How does a small protein hold on to a surface that water already solvates so well? Our site, on an XRE family transcriptional regulator from Nevskiaceae, is mostly helical and mixes charged and polar side chains with a few nonpolar ones. Any polar group that a binder covers gives up water and needs a partner in return.

Here is the target: MPRSRKSRYADEYRVLLELLADARIASGITQVELSKKTGTSQGMLSKIERGVVRIDMADLLDYIDGIGADPIAFMTSYLKAIGWKPSGKKRKS

And here is our starting minibinder, 94 residues long: GLSLKELIEKYKELVKKLIDLIQKAFGGDFKEFAKEMIKALEEALKKGIDPIEALVRFAKKKLKDKPPDQEEFEKEVNAIADQADELIEEIAAQ

Predicted starting complex, target first:
Amino acid sequence: MPRSRKSRYADEYRVLLELLADARIASGITQVELSKKTGTSQGMLSKIERGVVRIDMADLLDYIDGIGADPIAFMTSYLKAIGWKPSGKKRKS
Amino acid sequence: GLSLKELIEKYKELVKKLIDLIQKAFGGDFKEFAKEMIKALEEALKKGIDPIEALVRFAKKKLKDKPPDQEEFEKEVNAIADQADELIEEIAAQ
């Protein structure tokens, strides 16, 4: 049975948050340290990483920049992790 | 406010609550589960991850395929994490 569109997007969003937190930890940066670089409070970063508060695109870019990662490389890893394909060659789900 | 010692004791209580919550949700072979949890906690702490963050990440890894009660479990985990964040911010304000 195919998954609903809403359920698939929820799963894909969780992958994004896992990759963000993994990238921060791999960079050796704590939530407190990242909060000082981005101006987003440590508690808010905690809520974002746990999926309690949604991250918008501007905050996402600030997060990725704050850990010293490349936004293009990060998004490429994300698209690969969720198996995203251009609309002309859709994967069945 | 609360003294540093009191904040640390409150944080330790949150760690105990989270460990208990994870153990109840998992069930099964308690000794083997506890060994995995302690090992994951030790590795995370060596990387500078605080205990609550480490336990939340452990719980997500071990329980992601247990859909019954997952919404209630996640709500309880997030409540503990929010309280821990408040303590961390109070300590940082010292």

Every structure and every effect on binding that I describe is computed, not measured in a laboratory. Each mutant is made from the best design so far and compared with it, and all edits are in the binder.

## Mutant 1: I49F

Seemingly, the I49F mutant has a higher predicted affinity than the starting design. In this binder loop, isoleucine touches only the target's I25. Phenylalanine keeps that contact and reaches the target's G28, I29 and T30 as well, probably because its broad ring can lie along their loop. We carry F49 forward.

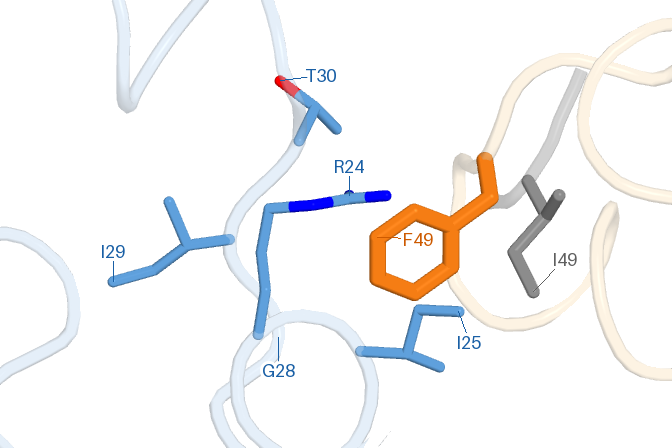
I49F, with the old side chain in gray, the new one in orange, and target residues R24, I25, G28, I29 and T30 in blue. Throughout, dashed lines are the polar contacts of just the one model drawn; the discussion ignores those that don't recur across predictions.

## Mutant 2: R57G

In the presence of R57G, predicted binding appears greatly diminished. From binder helix 3, arginine forms a salt bridge with the target's D22 and leans against I25. Glycine can do neither and may also loosen the helix, and the mutant has no reliable placement on the target. We keep R57.

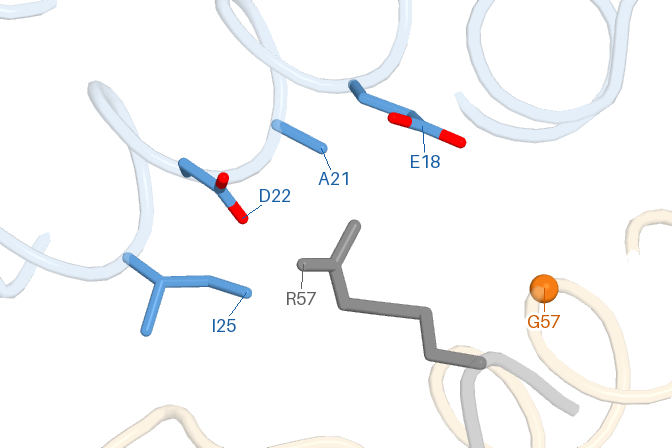
R57G beside target residues E18, A21, D22 and I25.

## Mutant 3: D85K, I88R, A92M

After D85K, I88R and A92M, all in helix 4, the computed affinity is far lower, with no convincing complex. The binder's D85 hydrogen-bonds to the target's Q42 and S46, rests against G43 and pairs with R50. Binder I88 only grazes the target, and A92 has no lasting contact. A positive lysine facing R50 is my main suspect, though the edits are not separated. We keep none.

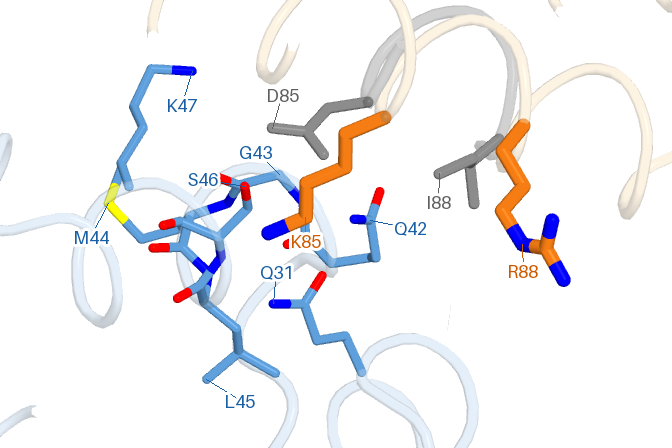
D85K and I88R laid onto the earlier design's pose, near target residues Q42, G43, S46 and K47.

## Mutant 4: D85E

The D85E mutant's modelled affinity seems far lower than that of the best design so far. The charge is unchanged, yet one extra methylene leaves the binding mode unresolved. Aspartate's contacts with the target's Q42, S46 and R50 apparently depend on its exact reach, so D85 stays.

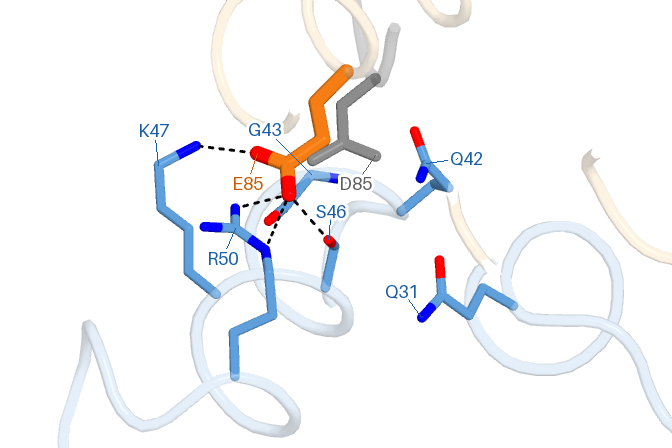
D85E among target residues Q42, G43, S46 and R50.

## Mutant 5: D82L

With D82L present, predicted binding appears much weaker. This helix 4 aspartate makes salt bridges with the target's K47 and R50. Leucine has a similar branched shape but offers those charges no partner, which plausibly explains why no dependable complex emerges. We retain D82.

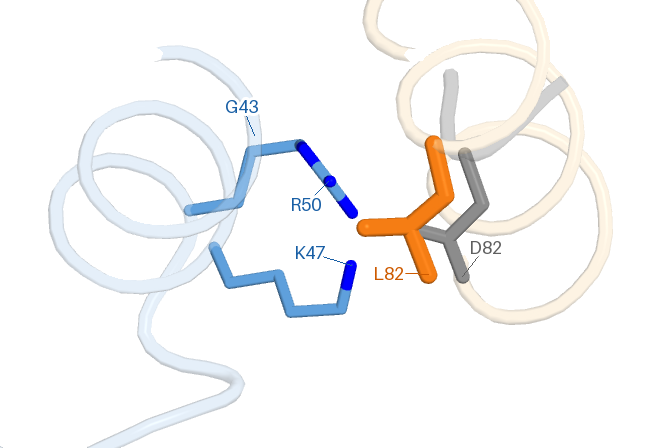
D82L laid onto the earlier design's pose, with target residues G43, K47 and R50.

## Mutant 6: F49Y

After F49Y, the expected affinity is far lower, and the binder's position becomes uncertain. Tyrosine adds just a hydroxyl to the ring that covers the target's I25 and adjoining loop. Perhaps that hydroxyl lacks room, or loses water without gaining a hydrogen bond. F49 remains.

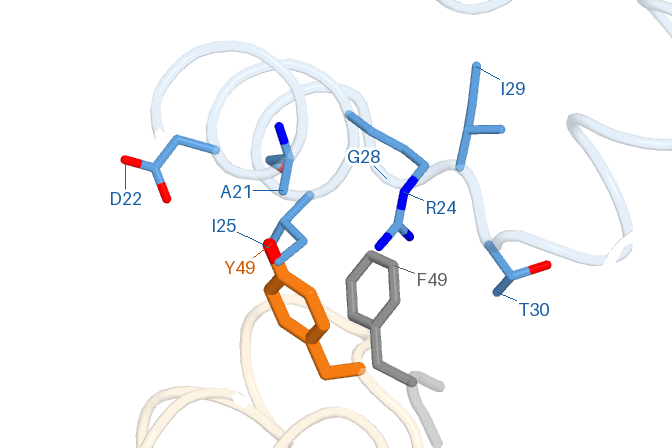
F49Y laid onto the earlier design's pose, near target residues I25, G28, I29 and T30.

## Mutant 7: E89L

Seemingly, the E89L mutant's predicted affinity is far below that of the best design so far. In helix 4, glutamate accepts a hydrogen bond from the backbone of the target's G43. Leucine cannot, which may be part of why this mutant finds no settled arrangement. We drop the edit.

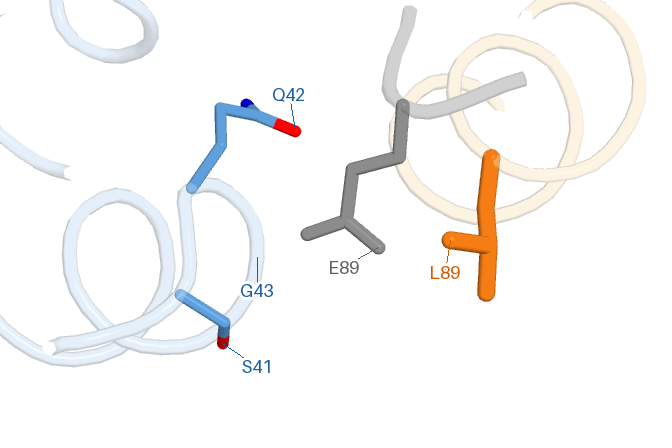
E89L beside target residues S41, Q42 and G43.

## Mutant 8: E89H

In the presence of E89H, modelled binding appears diminished. Histidine makes no persistent contact in place of the bond to the target's G43, although binder K64 gains a salt bridge with target E18 elsewhere. Both replacements suggest that a carboxylate suits this stretch of backbone, and we keep E89.

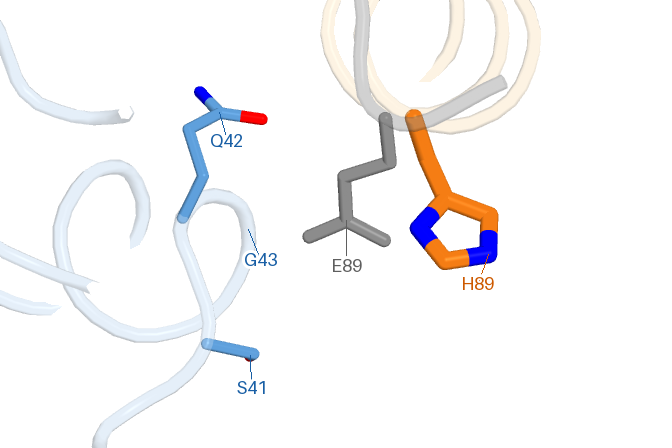
E89H beside target residues S41, Q42 and G43.

## Mutant 9: F49V, R57Q, A81I

After F49V, R57Q and A81I, the computed affinity is far lower. Valine shrinks the side chain covering the target's loop, glutamine removes the charge facing its D22, and isoleucine adds bulk where helix 4 sits against its R50. Any of these could hurt, and there is no trustworthy complex to inspect. All are discarded.

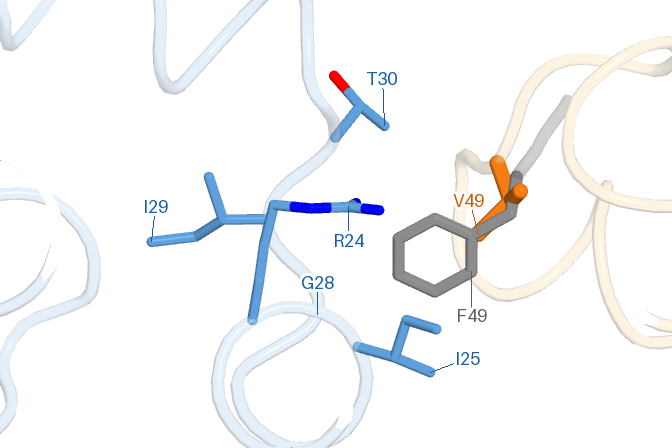
F49V near target residues I25, G28, I29 and T30.

## Mutant 10: G48V, E53Q, A92G

The G48V, E53Q and A92G mutant seems to have far less predicted affinity than the best design so far, and no clear docking position. In helix 3, E53Q gives up a salt bridge with the target's R24. Binder G48 merely brushes target T30 and A92 holds nothing steadily, but removing a loop glycine or adding a helical one could disturb the fold. We cannot apportion the blame, and keep none.

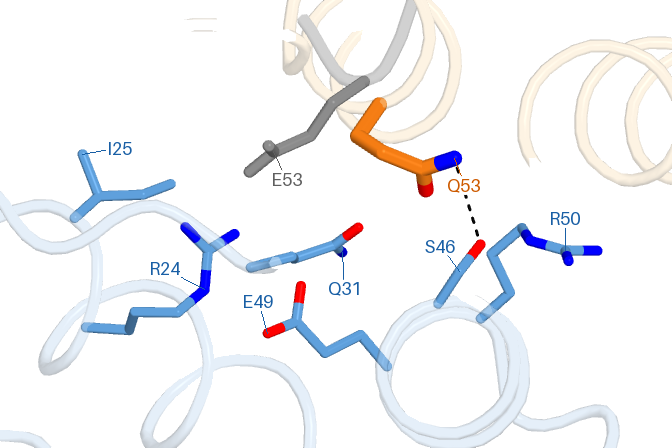
E53Q with target residues R24, Q31, E49 and R50.

## Mutant 11: R57H, K60M

With R57H and K60M in helix 3, predicted binding appears diminished. Histidine trades the salt bridge to the target's D22 for a hydrogen bond and nestles against A21 and I25. Methionine lies against the target's R50, whose backbone the lysine had hydrogen-bonded. Elsewhere, binder K64 pairs with target E18, but binder F49 loses its hold on I25, G28 and I29. The losses may outweigh the gains, and we set this mutant aside.

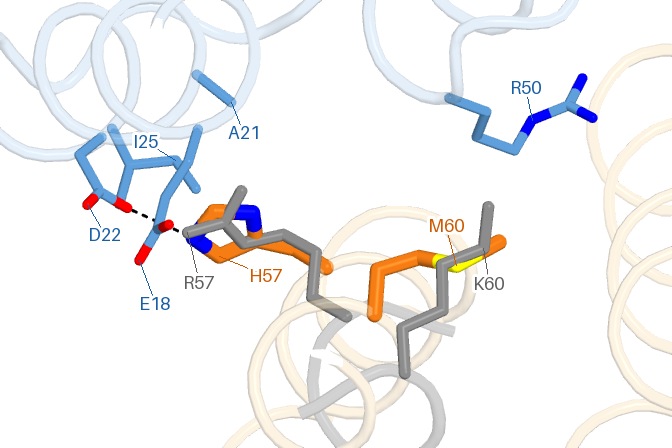
R57H and K60M with target residues A21, D22, I25 and R50.

## Mutant 12: G48N, D85N

After G48N and D85N, the modelled affinity is far lower, and the complex is poorly defined. Asparagine at 85 keeps aspartate's size but cannot form its salt bridge with the target's R50. That suggests charge matters alongside length, although replacing the loop glycine may contribute too. Neither edit stays.

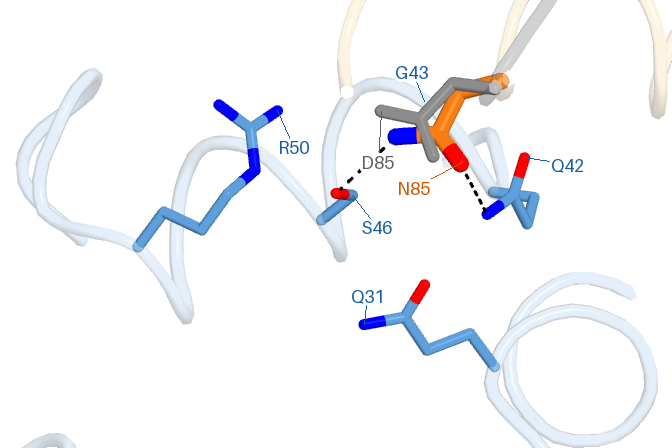
D85N among target residues Q42, G43, S46 and R50.

## Mutant 13: E53D, E71K, A81S

Seemingly, the E53D, E71K and A81S mutant has far lower computed affinity than the best design so far. The acid facing the target's R24 gets shorter, the alanine against its R50 gains a hydroxyl, and a helix 4 position without regular target contact reverses charge. No credible complex results, and the contacts do not single out a cause. We reject the set.

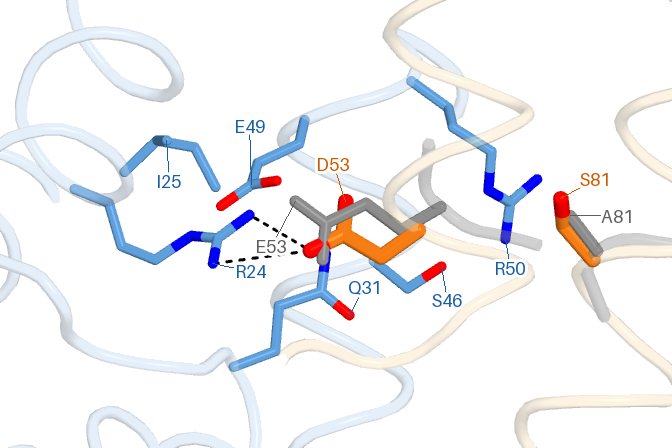
E53D and A81S with target residues R24, Q31, E49 and R50.

## Mutant 14: V56M, N78Q

In the presence of V56M and N78Q, predicted binding appears sharply diminished, with no secure placement. Both original residues meet the target's R50, V56 by packing from helix 3 and N78 by a hydrogen bond from helix 4. Both replacements are longer, so either may crowd that arginine. We keep the originals.

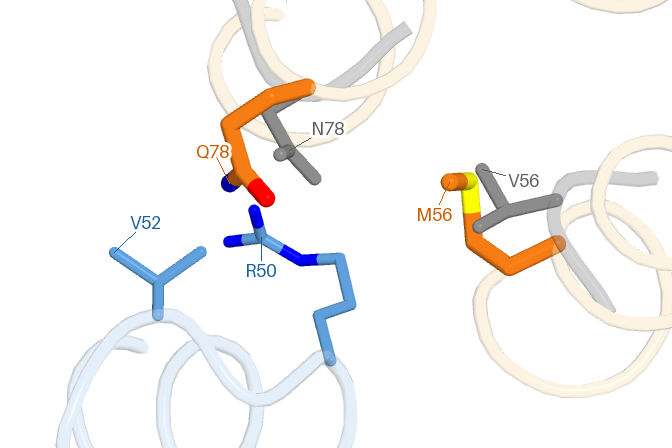
N78Q and V56M laid onto the earlier design's pose, beside target residues R50 and V52.

## Mutant 15: E53M, R57I, D85E

After E53M, R57I and D85E, the expected affinity is far lower, and the binding mode is unclear. Nonpolar side chains replace the charged partners of the target's R24 and D22. But D85E produces a large predicted loss by itself, so we learn little about its companions. None goes forward.

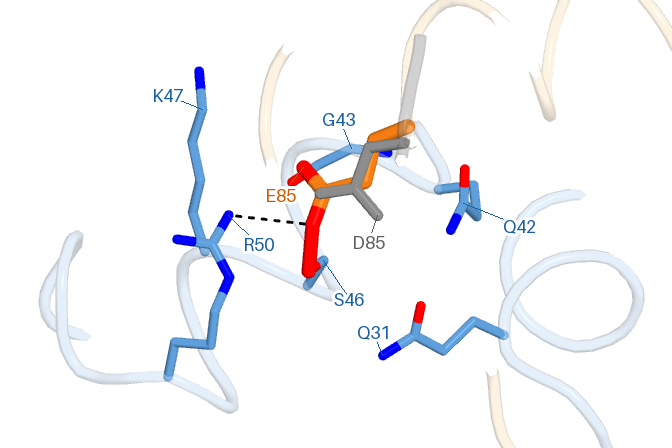
D85E with target residues Q42, S46, K47 and R50.

## Mutant 16: F49L, K60P

The F49L and K60P mutant's predicted affinity seems lower than that of the best design so far. Leucine does not maintain the ring's contacts with the target's I25 and loop. Proline loses the hydrogen bond to the backbone of target R50 and may also bend helix 3. Either could be responsible, and we adopt neither.

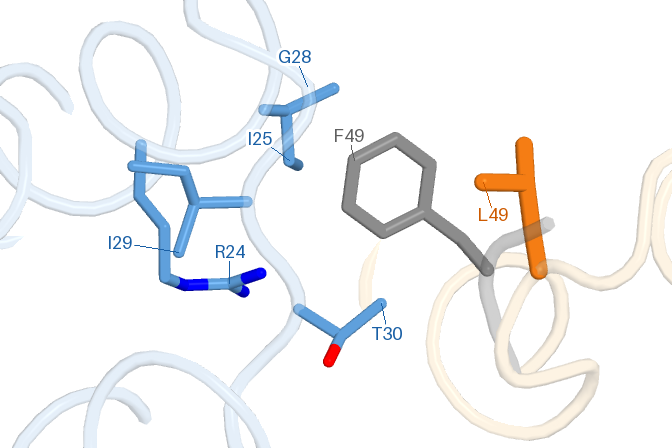
F49L near target residues I25, G28, I29 and T30.

## Mutant 17: R57H, K60M, A84R

In the presence of R57H, K60M and A84R, modelled binding appears enhanced. H57 again hydrogen-bonds to the target's D22 and sits against A21 and I25, while M60 meets its R50. In helix 4, where alanine had no stable contact, R84 now hydrogen-bonds to target Q31. Binder K61 and K64 engage target E18, binder E53 is no longer close to the like charge of target E49, and F49 keeps its contacts.

Only A84R separates this from mutant 11, so it earns the credit for the reversal, perhaps by steadying the binder's orientation. We carry all three edits forward.

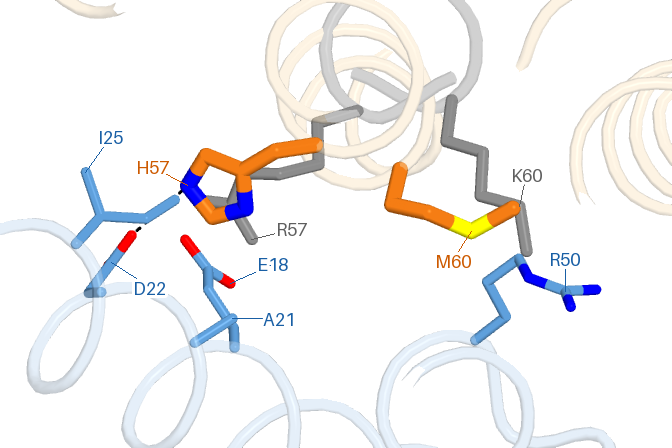
R57H and K60M with target residues E18, A21, D22, I25 and R50.

## Mutant 18: A44M, E53D

After A44M and E53D, the computed affinity is higher. From binder helix 2, methionine reaches the target's I25, which alanine did not. Aspartate preserves the salt bridge with target R24, but gives up glutamate's contacts with Q31 and lies near the negative E49. The extra nonpolar contact is a plausible source of the gain, though neither edit is tested alone. We keep both.

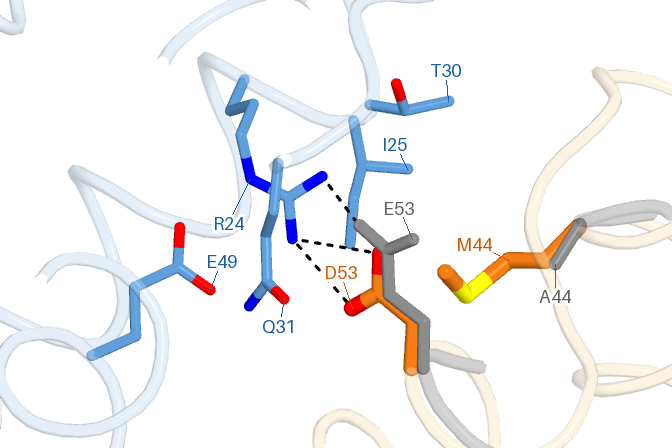
E53D and A44M with target residues R24, I25, Q31 and E49.

## Mutant 19: Q70P

Seemingly, the Q70P mutant's predicted affinity is about the same as that of the best design so far. Glutamine only skims the target's R14, and proline makes no lasting contact. The position lies near the start of helix 4, where proline is often tolerated, so probably little is disturbed. We stay with Q70.

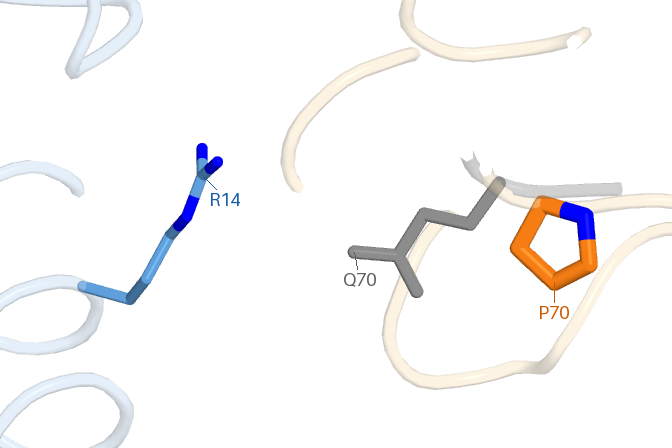
Q70P beside target residue R14.

## What this target wants

The best design overall is mutant 18, which carries A44M, I49F, E53D, R57H, K60M and A84R. It is predicted to bind far better than the start, with a confidently modelled interface.

Here is its sequence: GLSLKELIEKYKELVKKLIDLIQKAFGGDFKEFAKEMIKALEEMLKKGFDPIDALVHFAMKKLKDKPPDQEEFEKEVNAIADQRDELIEEIAAQ

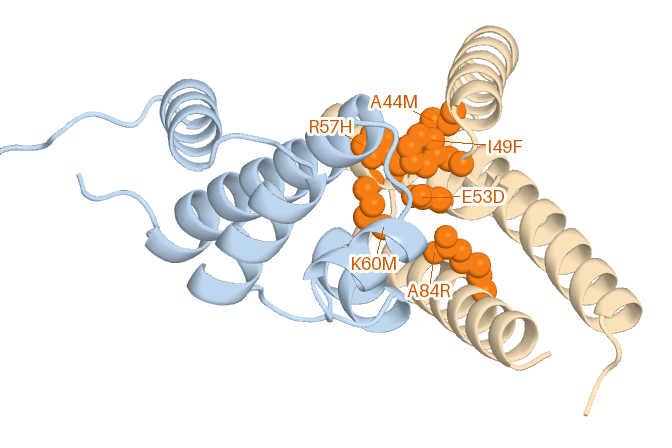
The whole final complex, with the target in pale blue, the binder in pale orange and the side chains that differ from the start as orange spheres.

The predictions favor, first, a close-fitting surround for the target's R50. Binder D82 and D85 supply negative charge, N78 a hydrogen bond, and V56 and A81 compact packing. D82 also pairs with target K47, while D85 appears to need aspartate's short reach to meet Q42 and S46.

Second, they favor nonpolar cover for the target's I25 and neighboring loop, with phenylalanine at binder position 49 and, in the best combination, methionine at 44.

Third, they favor polar partners around these patches: an acid at binder position 53 for target R24, arginine or histidine at 57 for D22, lysines at 61 and 64 for E18, and arginine at 84 for Q31. Histidine at 57 comes out ahead only alongside M60 and R84. Glutamate is the preferred residue tried at 89, although its backbone bond is not among the final design's contacts.

The predictions argue against removing the charge at binder positions 82 or 85, lengthening D85, adding a hydroxyl to F49 or stripping the side chain from 57. Less certainly, they also discourage extra bulk at 56, 78 and 81. At this site, even a substitution that looks conservative can cost most of the modelled fit.